Researcher: The binder covers a stretch of beta strands and adjoining loops near the C-terminus of an OstA-like family protein from Dichelobacter nodosus.

The target is: MRLIFLVLMLWIMPIYAQNKIQDEISLSADQGEYDAEKGIATYTGHVAIAQANMKLTGDKVVVHFDKGAVTKIEAWGRRVTFHYQPNNEPAITGQGDFMVYVIHTATVEIEGDASVMQGDNETKAERLTYQLKQQRLRGKRIQMTLNPKTK

The starting minibinder is: DNDEELEVPTNPDLTPEEIVVSMLEFIGETYPEVDPKQLEKAAKDPRNFTLSFEGEVVKIGMIAEEDDKVRIQLDAVAERLN

What does that surface offer?

Modeller: Hydrophobic Leu137, Met144 and Leu146 lie alongside basic Arg136, Arg138 and Lys140, and the binder's first and fourth strands pair with the target's backbone. Here, residues numbered above 82 are the target's and the rest are the binder's. All structures and binding effects, however plausible, are computed rather than measured.

Researcher: What do D1S and E7K do?

Modeller: They are expected to hurt. Asp1 has no steady contact, but Glu7, in the first strand, forms a salt bridge with Arg136. The mutant cannot be placed reliably; lysine may be repelled by the arginines.

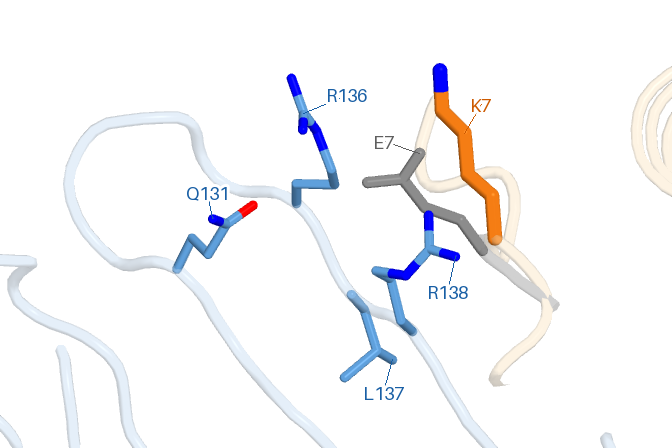
E7K near Arg136 and Arg138, with the old side chain gray, the new one orange and target residues blue. These views use one predicted model apiece and draw its polar contacts as dashes; the text follows the consensus of the predictions, so the two can differ.

Researcher: And P9W with F26E?

Modeller: That mutant underperforms in silico. Pro9 rests against Arg136, while Phe26, in the first helix, grazes Arg138. With no dependable pose, neither the added bulk nor the new charge can be singled out.

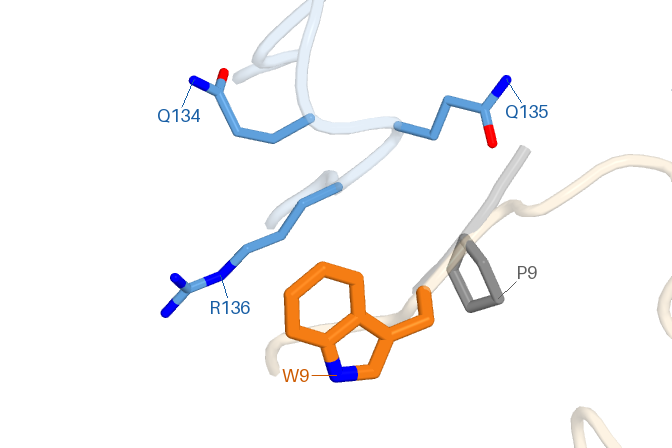
P9W beside Gln135 and Arg136.

Researcher: V8L with F26L?

Modeller: It is predicted to bind far more weakly. Val8 pairs with the backbone of Leu137 and touches Met144. No clear binding mode remains; a longer leucine might crowd that spot, though Phe26 changes too.

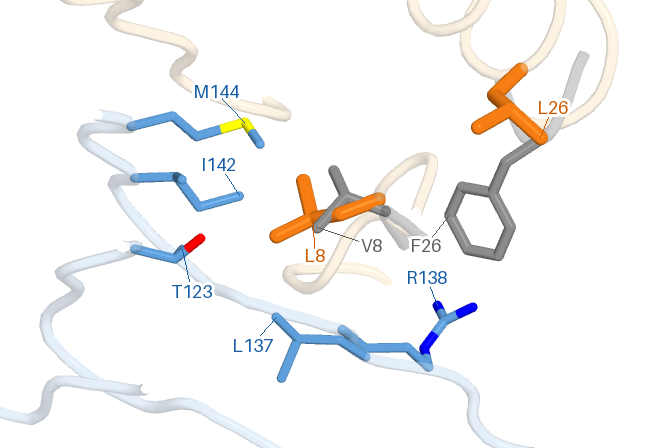
V8L and F26L with Leu137, Arg138 and Met144.

Researcher: L6F with V70A?

Modeller: These are predicted to diminish binding sharply. Leu6 makes a backbone hydrogen bond with Gly139, and Val70, in the fourth strand, makes one with Leu146. Altering both pairing strands may explain why no convincing complex emerges.

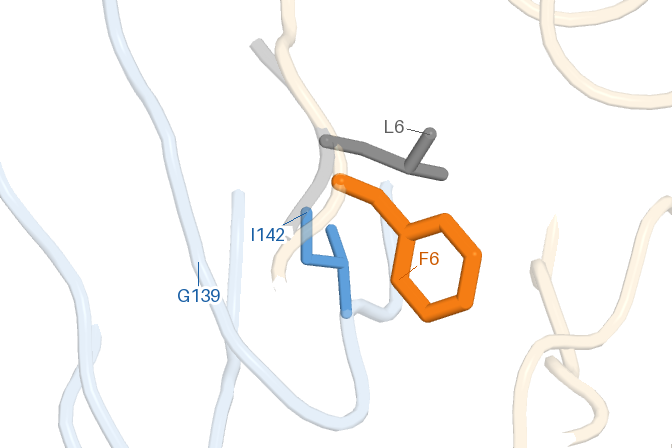
L6F near Gly139 and Ile142.

Researcher: P16D with F26L?

Modeller: The pair is expected to hurt badly. Pro16, in the first helix, lies against Leu146, a hydrophobic neighbour probably ill suited to aspartate. The mutant's placement is uncertain, however, and F26L may contribute.

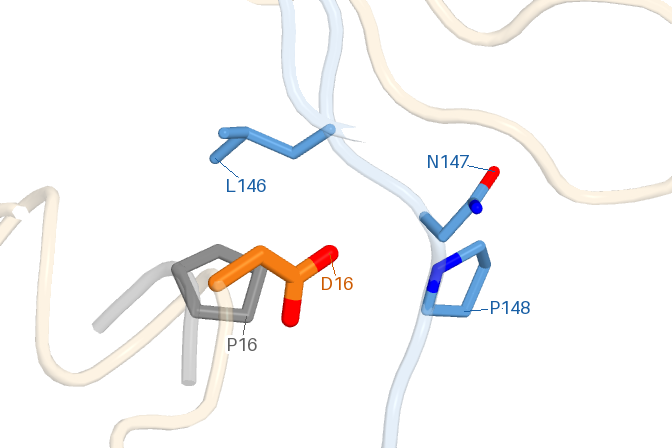
P16D near Leu146 and Pro148.

Researcher: What about E4Q and T10Y?

Modeller: This mutant is predicted to bind more weakly. Position 4 stays peripheral. Loop residue Thr10 hydrogen-bonds to Gln118 and Gln135 and nestles against Tyr130 and Leu137. Tyrosine keeps the backbone pairing with Gln135 but reaches Asn121 and Met144 instead, suggesting it is too large for threonine's niche.

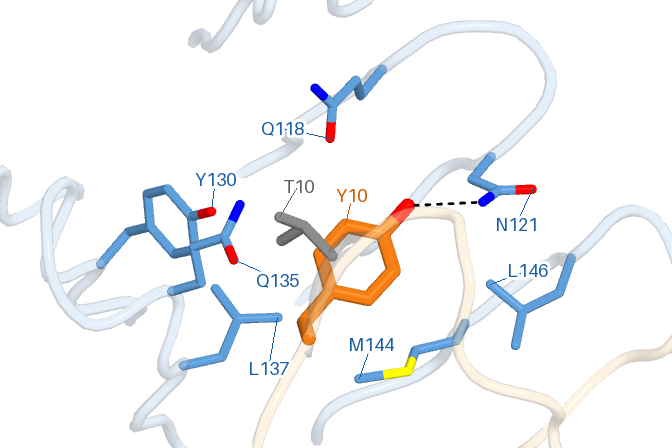
T10Y among Gln118, Asn121, Tyr130, Gln135 and Met144.

Researcher: P9G with N11G?

Modeller: It outperforms the start in silico and becomes the current lead. Gly9 only brushes Arg136, where proline packed, and position 11 remains in light contact. Thr10 switches its hydrogen bond from Gln118 to Tyr130, and Pro12 gains Glu89. The glycines' flexibility may let this segment settle better.

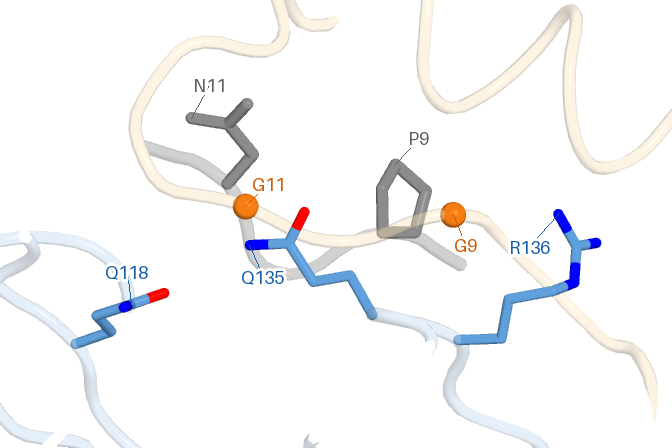
P9G and N11G near Gln118, Gln135 and Arg136.

Researcher: On that background, D13N with V70G?

Modeller: They are predicted to boost binding greatly, and both join the current lead. Loop position 13 trades packing against Lys151 for a faint contact with Lys149. Position 70 gives up its backbone bond to Leu146, which now pairs with Ile72, while Leu74 pairs with Met144 and Ala76 with Ile142. The fourth strand has slid by two residues. Glycine, a poor strand former, may encourage that shift, though its effect is not isolated.

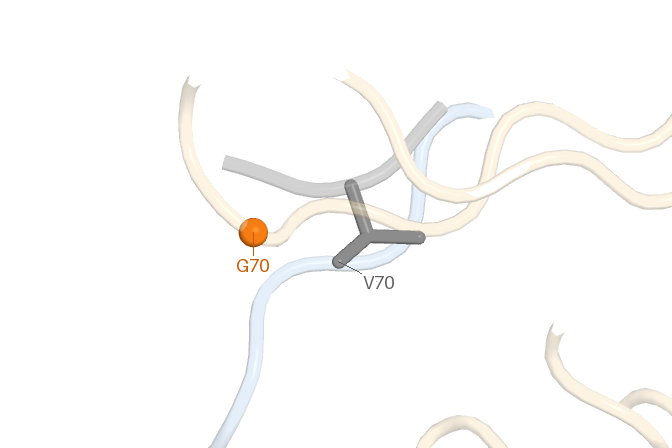
V70G, with the old binder laid onto the new pose.

Researcher: E5L with R71D?

Modeller: That mutant underperforms the current lead heavily in silico and lacks a reliable pose. Glu5, in the opening loop, forms salt bridges with Arg127 and Arg138, which leucine cannot make. Arg71 lies along Thr145 and Asn147, which a short aspartate may cover poorly.

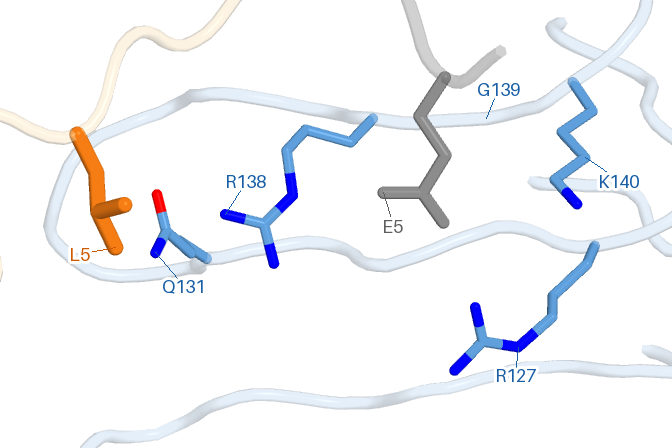
E5L laid onto the earlier design's pose, near Arg127, Arg138 and Lys140.

Researcher: G11D with E54G?

Modeller: These are expected to hurt a great deal. Gly11 skims Gln118 and Gln135, whereas aspartate skims Leu146, and neighbouring Thr10 loses its hydrogen bonds to Tyr130 and Gln135. That suggests a displaced loop. Position 54, in the second strand, has no steady contact either way, but glycine there could weaken the fold.

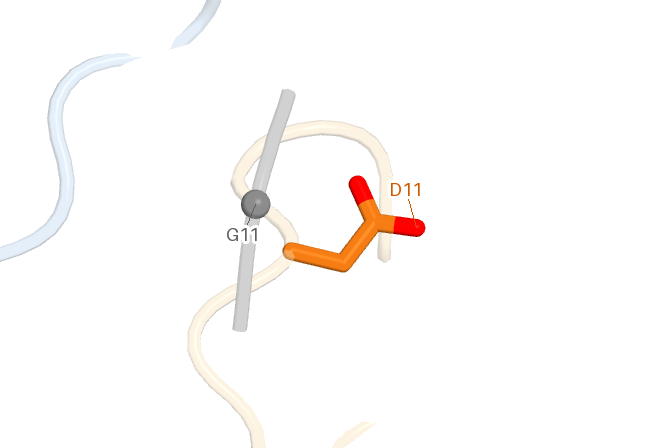
G11D, with the old binder laid onto the new pose.

Researcher: V8A with L74Y?

Modeller: The result is predicted to bind much more weakly. Val8 and Leu74 both press on Met144, from separate strands. Alanine may leave a gap and tyrosine may crowd the patch, but there is no trustworthy pose to check.

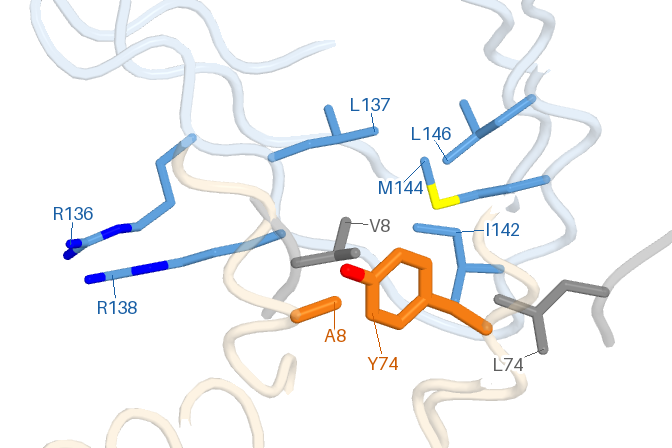
V8A and L74Y around Leu137, Ile142 and Met144.

Researcher: L6V with P12G?

Modeller: Together they are predicted to diminish binding severely. Leu6 pairs with Gly139, while Pro12 sits against Glu89 and Pro90 and bonds through its backbone to Lys149. The binder shifts, and neither replacement holds a steady contact. Losing proline's ring beside Gly11 may leave the loop too loose.

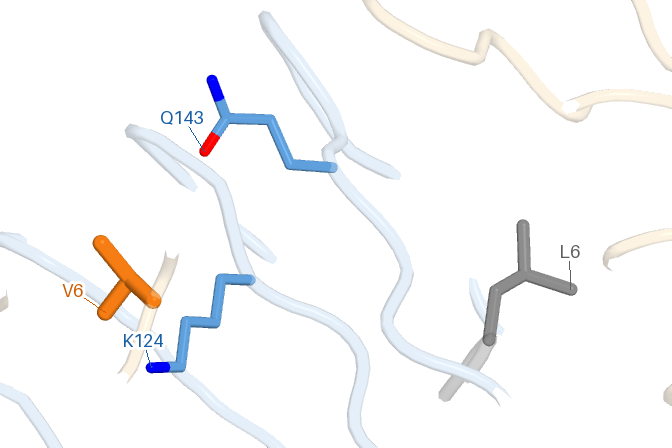
L6V, with the old binder laid onto the new pose, near Lys124 and Gln143.

Researcher: E5Q with D75E?

Modeller: Predicted binding is essentially unchanged, so the current lead stays. Gln5 keeps its packing against Gly139 and Lys140 without the salt bridges, and Glu75, in the fourth strand, loses aspartate's hydrogen bond to Gln143. A new bridge from Glu7 to Arg138 may compensate.

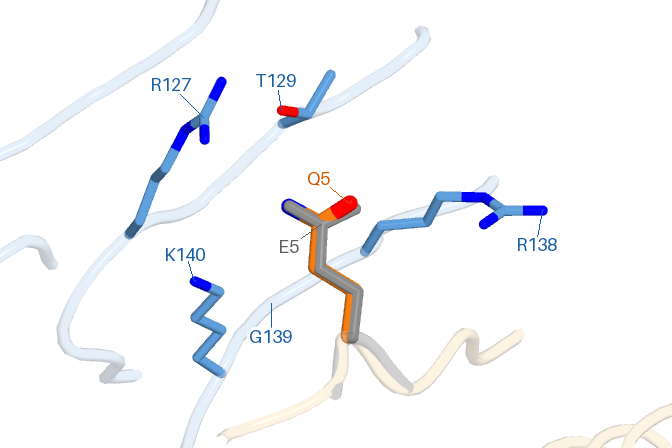
E5Q near Arg127, Arg138, Gly139 and Lys140.

Researcher: E4L with L6V?

Modeller: This one underperforms in silico. Position 4 stays marginal, and Val6 keeps the Gly139 bond while adding contact with Ile142. Farther away, Thr10 swaps its hydrogen bond to Tyr130 for packing. The local contacts do not explain the decline.

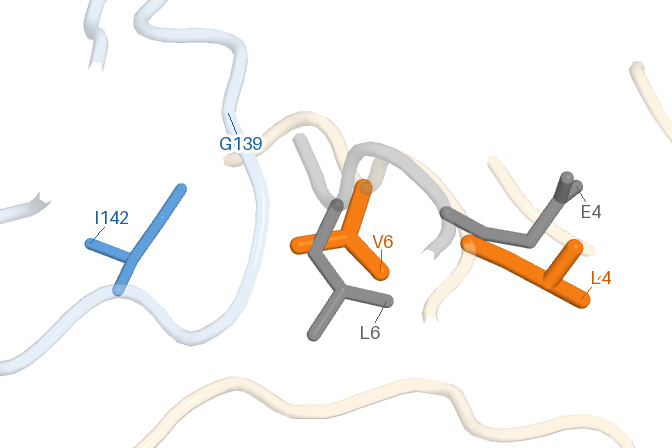
L6V and E4L near Gly139 and Ile142.

Researcher: G11P with R71A?

Modeller: They are expected to hurt considerably, leaving no well-defined complex. Gly11 makes only light contacts, so proline may act by restricting the loop's backbone. Alanine lacks the long side chain that Arg71 lays across Thr145 and Asn147.

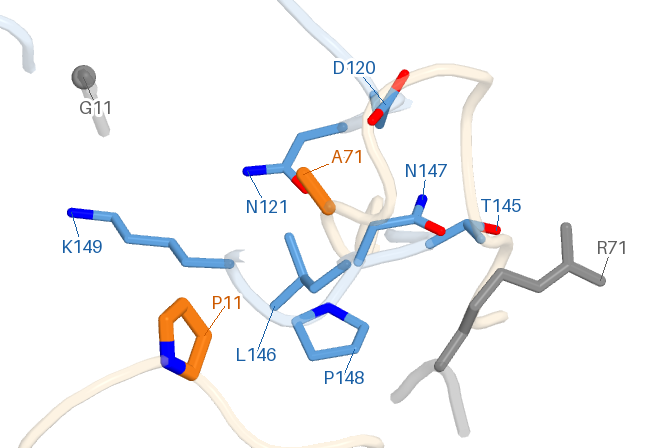
R71A and G11P laid onto the earlier design's pose, near Asn121, Thr145 and Asn147.

Researcher: V20I with R71F?

Modeller: It roughly matches the current lead in silico and is not kept. Ile20, in the first helix, packs against Leu146, which valine hardly reaches. Phe71 retains arginine's contacts with Thr145 and Asn147 and adds Leu146, suggesting that size matters more than positive charge there.

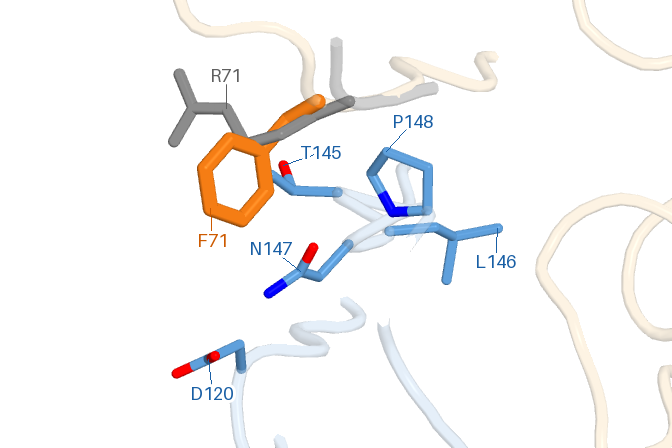
R71F beside Thr145, Leu146 and Asn147.

Researcher: V8Y with N13W?

Modeller: This mutant is predicted to bind far more weakly and cannot be positioned with confidence. Val8 fits against Leu137 and Met144, where tyrosine is probably too bulky. Asn13 merely brushes Lys149, though tryptophan could also disturb the loop.

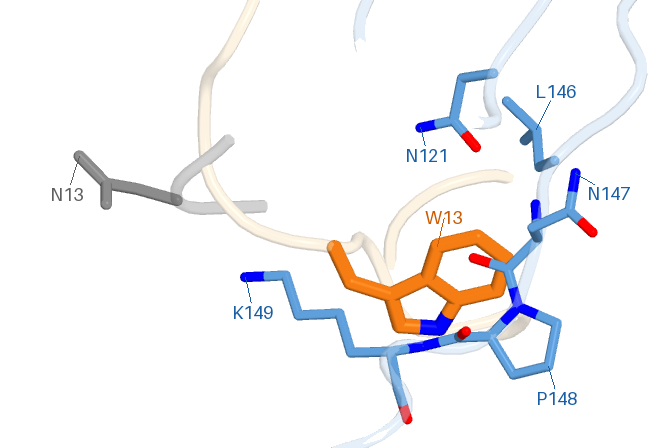
N13W laid onto the earlier design's pose, near Pro148 and Lys149.

Researcher: E5Q with G70A?

Modeller: The pair is predicted to diminish binding steeply, with no credible pose. Glutamine cannot make Glu5's salt bridges, but it is tolerated alongside D75E, so suspicion falls on G70A. Gly70 scarcely meets Pro148, so its backbone freedom may matter more than its contact.

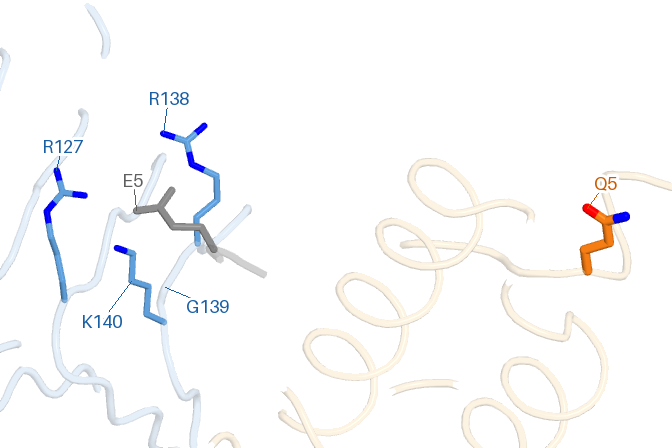
E5Q laid onto the earlier design's pose, near Arg127, Arg138 and Lys140.

Researcher: Which design comes out best overall?

Modeller: The one carrying the substitutions P9G, N11G, D13N and V70G. It is predicted to bind far more tightly than the start, through a confidently modelled interface.

Its sequence is: DNDEELEVGTGPNLTPEEIVVSMLEFIGETYPEVDPKQLEKAAKDPRNFTLSFEGEVVKIGMIAEEDDKGRIQLDAVAERLN

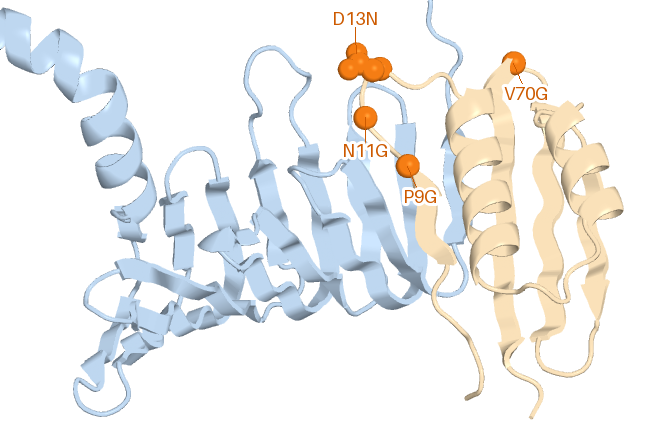
The final complex, with the target pale blue, the binder pale orange and side chains that differ from the start as orange spheres.

Researcher: So what does this target want from a binder?

Modeller: The predictions favor two strands pairing with its backbone, through binder positions 6 and 8 and positions 72, 74 and 76. Moderately sized hydrophobic side chains, notably Val8, Pro16, Ile19 and Leu74, cover Leu137, Met144 and Leu146. Acidic residues at 3, 5 and 7 meet the target's arginines, although the charge at 5 appears negotiable. The loop is best served by a small hydrogen-bonding threonine at 10 and proline at 12. Position 71 suits a large side chain, and glycine is favored at 9, 11 and 70.

Since the substitutions come in pairs, individual preferences remain inferences. The predictions argue against resizing Val8, replacing Leu6, putting positive charge at 7 or aspartate at 16, enlarging Thr10, shortening the side chain at 71, and giving up the glycines at 11 and 70.